The target is bovine Required for excision 1-B domain-containing protein.

Target sequence: MITAEAASESTVPAVPGDTAATGVPEHEELVWPWKDAPIRELVQRIHQLQAERAQAFRRLEEGHRQYLSSGPPYDFPRYRSTVHEVTQVFAAASREVLAVEAELAGPRAQPLLASHVRSLQQLEETRLTTVALLQLMGTPELTGQEDSLQMHQLKMKVIKTMEAISEVLQDLRFDAESAE

Starting minibinder: MSELERQLIRNEELLKQVKAQLKEVEEEIARLGDTDFKPNFELIFLKMMKGIAKRRIKQLKKLVAEERAANGQ

The two are predicted to dock like this:
């Protein structure tokens, strides 16, 4: 489905720009794919990307649990393979989130919405690095004597970061309705 | 074998294990990371692990040296 479809399939971008013969510069095919999409669809895509991130975090947590149960000796190559796989998901999600931010800030002239998306991206970066540190600090051969205060602080940081993400997503939804 | 000797053997073995993990991490960083291509999560994760392992190795080296002295070595 396509759109709005279709009464206006030709407004689907071109995709359009998918041919040099149209007079569109060849690099136009790198144009933002939702250039005609209403703001509600841009925001819906943010929520879809958050669901993809959530799945990748579950995969990462499962990989760490499997790593801890694999040893000694521990199966680091398998854990690293999991990290590699989720990295692709996180990288792709980040590229799209930043593209949505740029579309909102520029062509759509929606700086408030764009600021929410930027805050979301910064919080997700903090979440990811904090989760990584928490996993590594919970790795027996690397930690020696467990620092339970540091572990508690990291767990609390993950929780607070996720709460802030939820709040930003609520703000995004509310303000997007006002901007329609 | 005394408890001090068992502790030294455990810590010598642990030091060897963490050194091997550090070597693996450094090899993976080299395989991934020497482009101007931008940091991704995997590279950040491995660099974080590298730093943690280096600190652990320093800690274990000090502990092994103290335990060797206590065991008369």
């Amino acid at each position: 489905m396509i759109t709005a479809e279709a009464a206006s399939e030709s407004t689907v971008p071109a995709v359009p720009g998918d041919t040099a013969a149209t007079g569109v510069p060849e690099h136009e095919e790198l144009v933002w794919p939702w250039k005609d999409a209403p703001i509600r669809e841009l925001v819906q895509r943010i929520h879809q990307l958050q669901a993809e991130r959530a799945q990748a975090f579950r995969r990462l947590e499962e990989g760490h649990r499997q790593y801890l149960s694999s040893g000694p000796p521990y199966d680091f190559p398998r854990y690293r393979s999991t990290v590699h796989e989720v990295t692709q998901v996180f990288a792709a999600a980040s590229r799209e989130v930043l593209a949505v931010e740029a579309e909102l800030a520029g062509p759509r002239a929606q700086p408030l919405l764009a600021s929410h998306v930027r805050s979301l991206q910064q919080l997700e970066e903090t979440r990811l690095t904090t989760v990584a540190l928490l996993q590594l600090m919970g790795t027996p051969e690397l930690t020696g004597q467990e620092d339970s205060l540091q572990m508690h602080q990291l767990k609390m940081k993950v929780i607070k970061t996720m709460e802030a993400i939820s709040e930003v997503l609520q703000d995004l939804r509310f303000d997007a309705e006002s901007a329609e | 074998m005394s408890e001090l000797e068992r502790q030294l053997i455990r810590n010598e073995e642990l030091l060897k294990q963490v050194k091997a993990q550090l070597k693996e991490v450094e090899e993976e960083i080299a395989r991934l990371g020497d482009t101007d291509f931008k940091p991704n999560f995997e590279l950040i994760f491995l660099k974080m692990m590298k730093g943690i392992a280096k600190r652990r190795i320093k800690q274990l080296k000090k502990l092994v040296a103290e335990e060797r002295a206590a065991n008369g070595q």

All structures and binding outcomes here are computed predictions, with nothing measured by experiment.

Q: Binder Q21, in helix 1, hydrogen-bonds to target Y67 and E141, while binder P39, in helix 2, has no stable contact. What do the mutations Q21M and P39A do?

A: The variant ranks about level with the start, which remains the baseline. M21 rests against target E141 and L142, and A39 grazes target A91. The new packing may simply offset the lost hydrogen bonds.

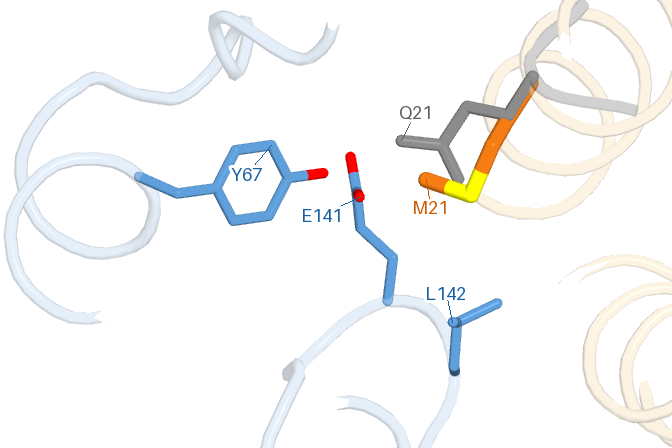
Q21M beside target Y67, E141 and L142, with the old side chain gray, the new one orange and target residues blue. Each close-up shows one of several predicted models, with close polar atoms joined by dashes; only those that persist from model to model count as bonds in the text.

Q: Binder I52, in helix 2, touches target L136 and L142. What if I52F is paired with Q21F?

A: The rank is essentially unchanged. The pose shifts, with F21 meeting target F76 and L142, and F52 adding target L133, M137 and T143. Losses elsewhere, including binder F41 against target L60, may cancel the gain.

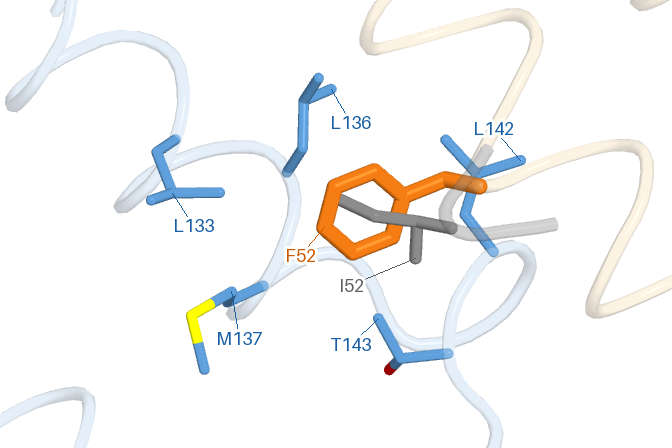
I52F among target L133, L136, M137, L142 and T143.

Q: How does I52F fare alongside P39A, which replaces the noncontacting proline?

A: Again the variant ties with the baseline. In a shifted pose, F52 covers the same patch and reaches target E5 and E9, while A39 only brushes the target's N-terminal region. Wider contact alone does not ensure a higher rank.

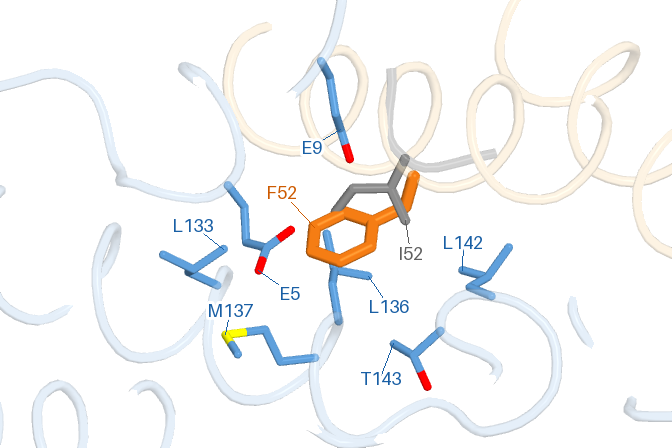
I52F near target E5, E9, L133, L136 and L142, with the old binder overlaid on the new pose.

Q: Neither I9 nor I29 in binder helix 1 consistently touches the target. What follows from I9A and I29R?

A: This variant ranks higher and becomes the baseline. Neither new residue makes a stable contact, but the pose moves. Binder R10 now touches target P72 and forms a salt bridge with target E141, whose backbone hydrogen-bonds to binder N11. Binder Q21 loses its original hydrogen bonds. The effect appears indirect, and the contacts do not reveal which mutation causes it.

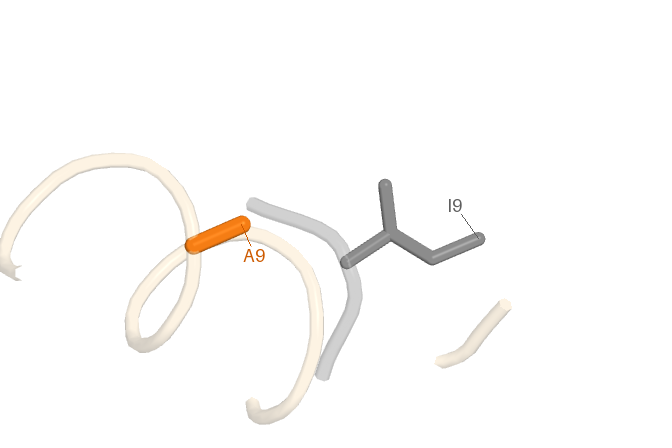
I9A, with the old binder overlaid on the new pose and no target residue close enough to draw.

Q: Binder M48 lies against target A132 and L133, and binder P39 still lacks a partner. What about P39W and M48L?

A: The ranking holds steady. W39 reaches target A91, S94 and R95, while L48 keeps methionine's contacts. Leucine seems an adequate hydrophobic substitute, though the pairing could hide opposing effects.

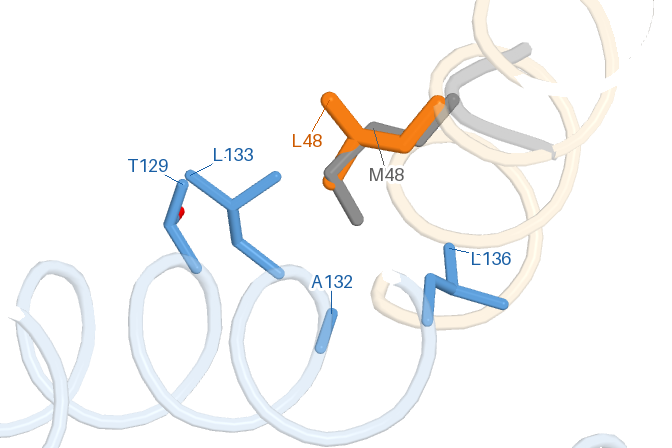
M48L beside target T129, A132, L133 and L136.

Q: In helix 2, binder N40 skims target T87, and binder R56 leans on target L142 and T143. How do N40Y and R56S fare?

A: Together they rank lower. Y40 contacts target T87 and hydrogen-bonds to target Q88, while S56 hydrogen-bonds to the backbone of target L142. Losing the packing of arginine's long side chain may outweigh these bonds, but the tyrosine could also be responsible.

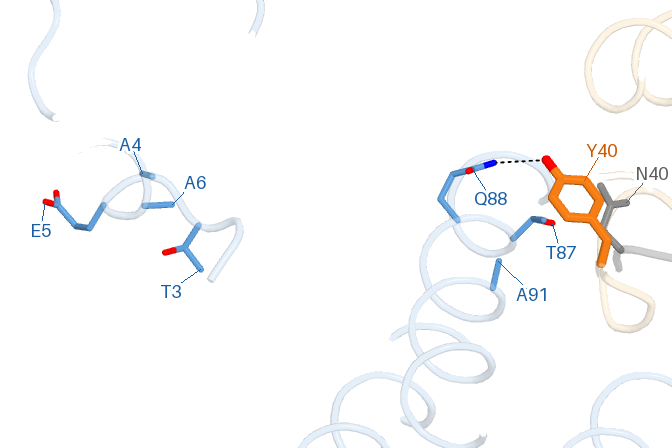
N40Y near target T87, Q88, A91 and residues T3 to A6.

Q: Binder L14 sits against target F76 and L142, while D34, in the binder's loop, has no lasting contact. What do L14M and D34M bring?

A: A slightly lower rank. M14 keeps only target L142, and M34 finds no partner. Branched leucine may fit against target F76 better than flexible methionine, although neither mutation is tested alone.

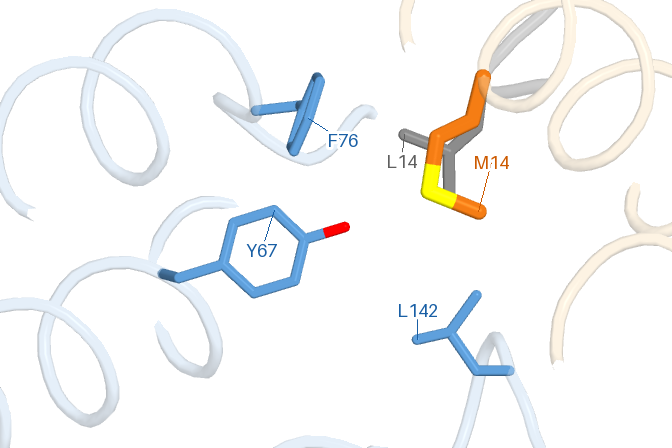
L14M with target Y67, F76 and L142.

Q: Binder Q21 now touches target F76 and hydrogen-bonds to target R80, while binder I52 touches target L136, M137 and L142. What do Q21F and I52F do on this baseline?

A: The pair ranks slightly higher and is carried forward. F21 lies against target F76, P77 and R80, and F52 adds target L133 and T143. Broad rings plausibly suit these largely nonpolar surfaces. The same pair made no difference earlier, so its value seems to depend on the pose.

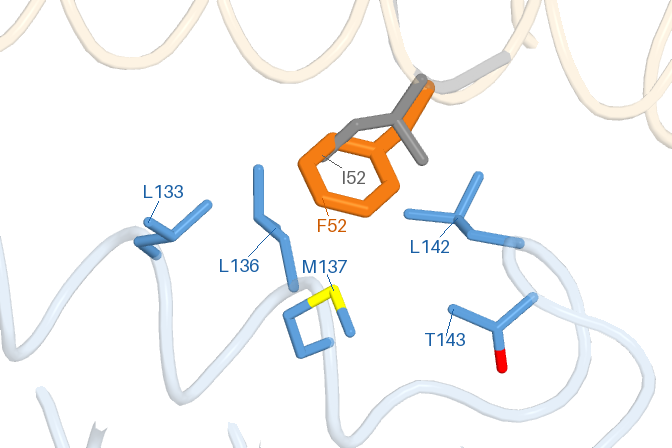
I52F against target L133, L136, M137, L142 and T143.

Q: Binder K38 and P39, near the start of helix 2, make no persistent contact. What happens with K38F and P39A?

A: The variant ranks higher, and both mutations join the baseline. F38 settles among target F90, S94, E124, E125 and L128, while A39 lightly meets target T87 and A91. Nearby, binder D36 hydrogen-bonds to target S94, and binder F37 contacts target E125 and L128. Covering this patch probably helps, though removing proline may also let the helix adjust.

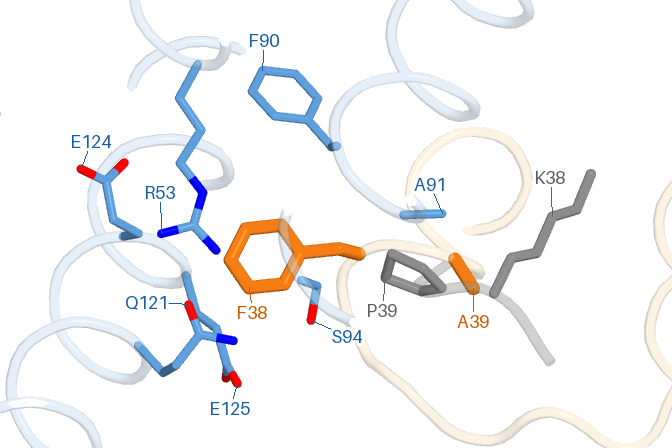
K38F and P39A near target F90, A91, S94, E124 and E125, with the old binder overlaid on the new pose.

Q: Binder F37 touches target E125 and L128, and binder M49 touches target F76, L136 and L142. Where do F37H and M49V rank?

A: About even with the baseline. H37 keeps target E125 and trades target L128 for a hydrogen bond to target T129. V49 loses only target L142. The polar bond may compensate for reduced packing.

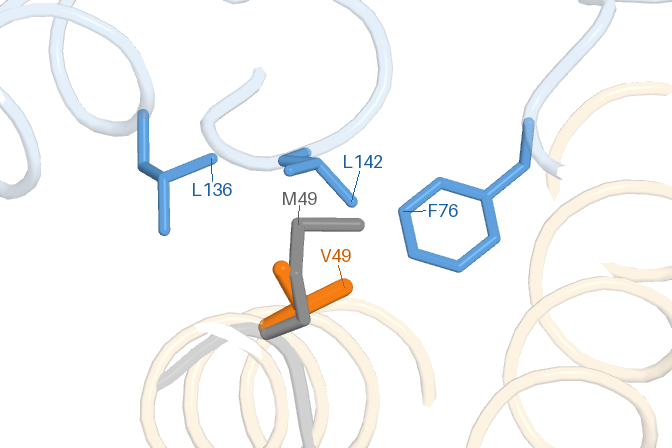
M49V beside target F76, L136 and L142.

Q: Binder R6 has no regular target partner. What if R6E accompanies M49A, which shortens that same methionine?

A: The rank scarcely moves. A49 retains only target L136, and E6 makes no stable contact. Binder L14 and F45 pick up target L142 and L136, respectively, perhaps covering for the missing bulk.

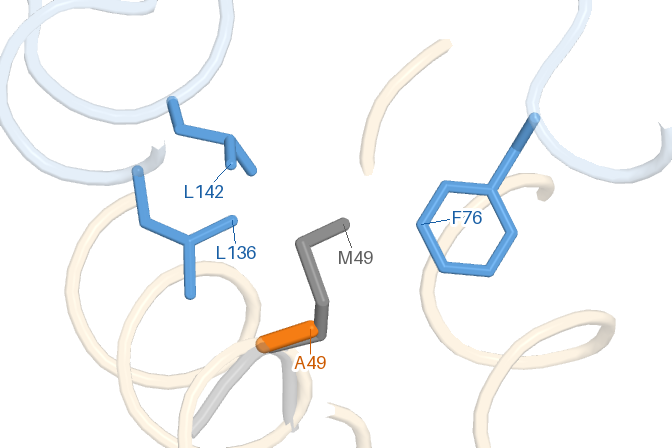
M49A beside target F76, L136 and L142.

Q: Binder A53 just reaches target L142, and binder K54 has no consistent contact. What comes of A53V and K54E?

A: This variant also draws level. V53 still only grazes target L142, and E54 remains free of the target. Both positions are probably too peripheral for these mutations to matter.

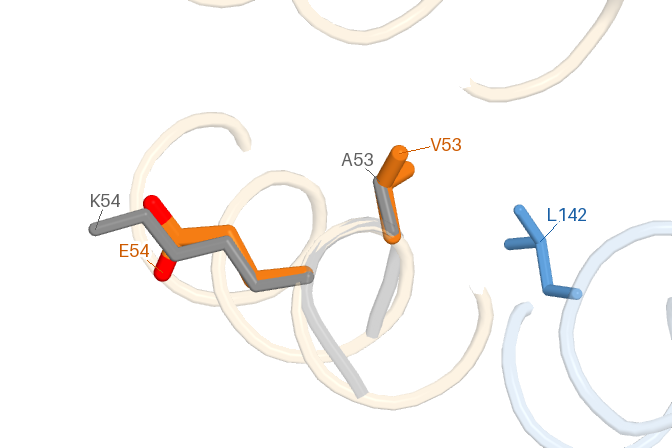
A53V and K54E with target L142.

Q: Binder F21 covers target F76, P77 and R80, while binder A39 brushes target T87 and A91. How do F21W and A39L compare?

A: They rank lower. W21 keeps the same partners and L39 presses against target A91, but binder F45 and L46 both lose target F76. The added bulk may disturb neighboring packing. Since tryptophan at 39 was tolerated on an earlier baseline, size there is an incomplete explanation.

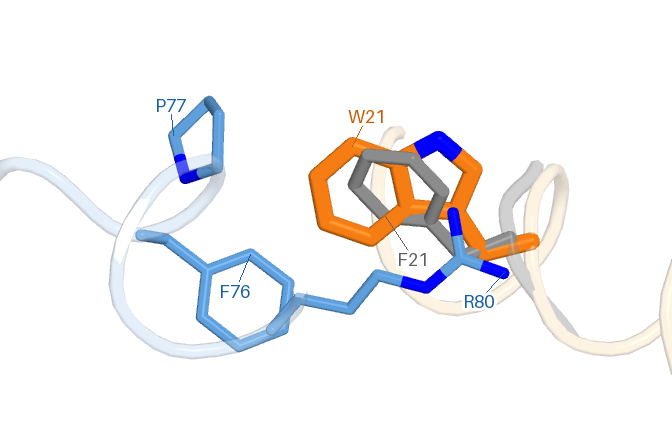
F21W with target F76, P77 and R80.

Q: Binder F38 contacts target F90, S94, E124, E125 and L128. What does F38H do when combined with the peripheral K54E?

A: There is no clear change in rank. H38 retains target F90, S94 and E125 and hydrogen-bonds to the serine. That bond may make up for the smaller ring.

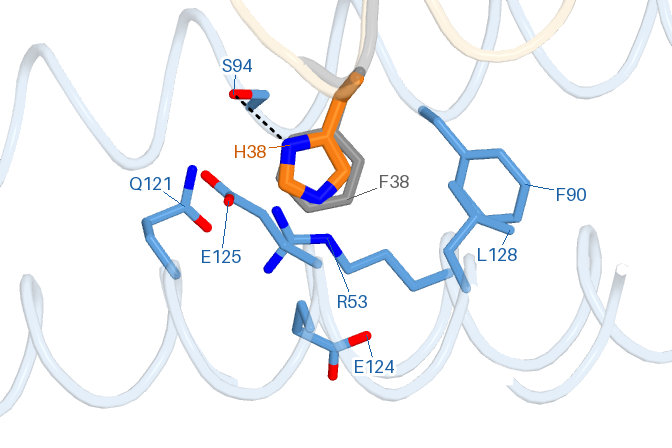
F38H among target F90, S94, E124, E125 and L128.

Q: Binder Q17 touches target P77. What results from Q17L together with F38V, which removes the ring beside target F90?

A: The variant ranks alongside the baseline. L17 keeps target P77, and V38 holds target F90 and S94. An aromatic ring at 38 therefore seems dispensable here.

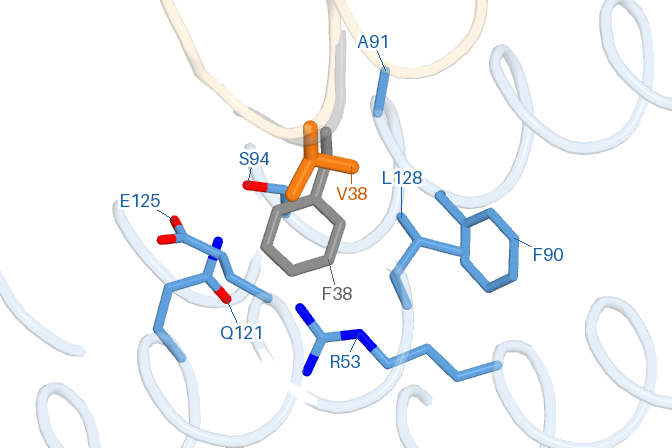
F38V near target F90, S94, E125 and L128.

The best design carries I9A, Q21F, I29R, K38F, P39A and I52F. It ranks far higher than the start, and its interface is predicted with confidence.

Final sequence: MSELERQLARNEELLKQVKAFLKEVEEERARLGDTDFFANFELIFLKMMKGFAKRRIKQLKKLVAEERAANGQ

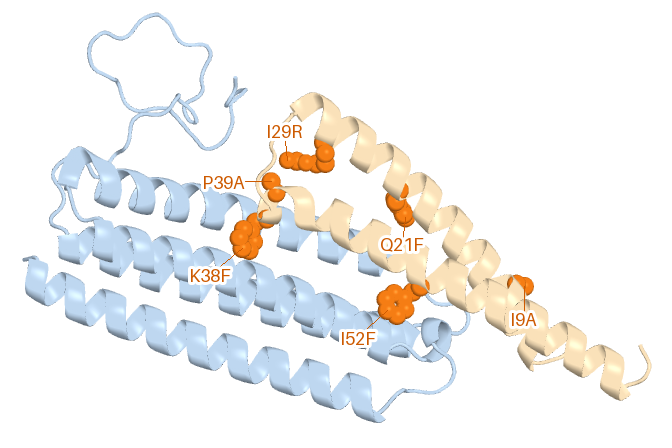
The final complex, with the target pale blue, the binder pale orange and side chains that differ from the start as orange spheres.

The predictions favor a hydrophobic face on binder helix 2. Its F41 and F45, never mutated, flank target V83, while its M48 and F52 cover target L133 and L136. Binder position 49 tolerates smaller nonpolar side chains. At binder position 38, phenylalanine, histidine and valine all serve, each reaching target F90 and S94. From helix 1, binder L14, V18 and F21 gather around target F76.

Polar contacts complete the modelled interface: binder R10 and N11 with target E141, binder D36 with target S94, and binder E42 with target R80, H84 and T87.

The predictions disfavor enlarging binder positions 21 and 39 together, pairing N40Y with R56S and, more mildly, pairing L14M with D34M. They favor preserving the packing around target F76 and L142 over adding contacts for their own sake.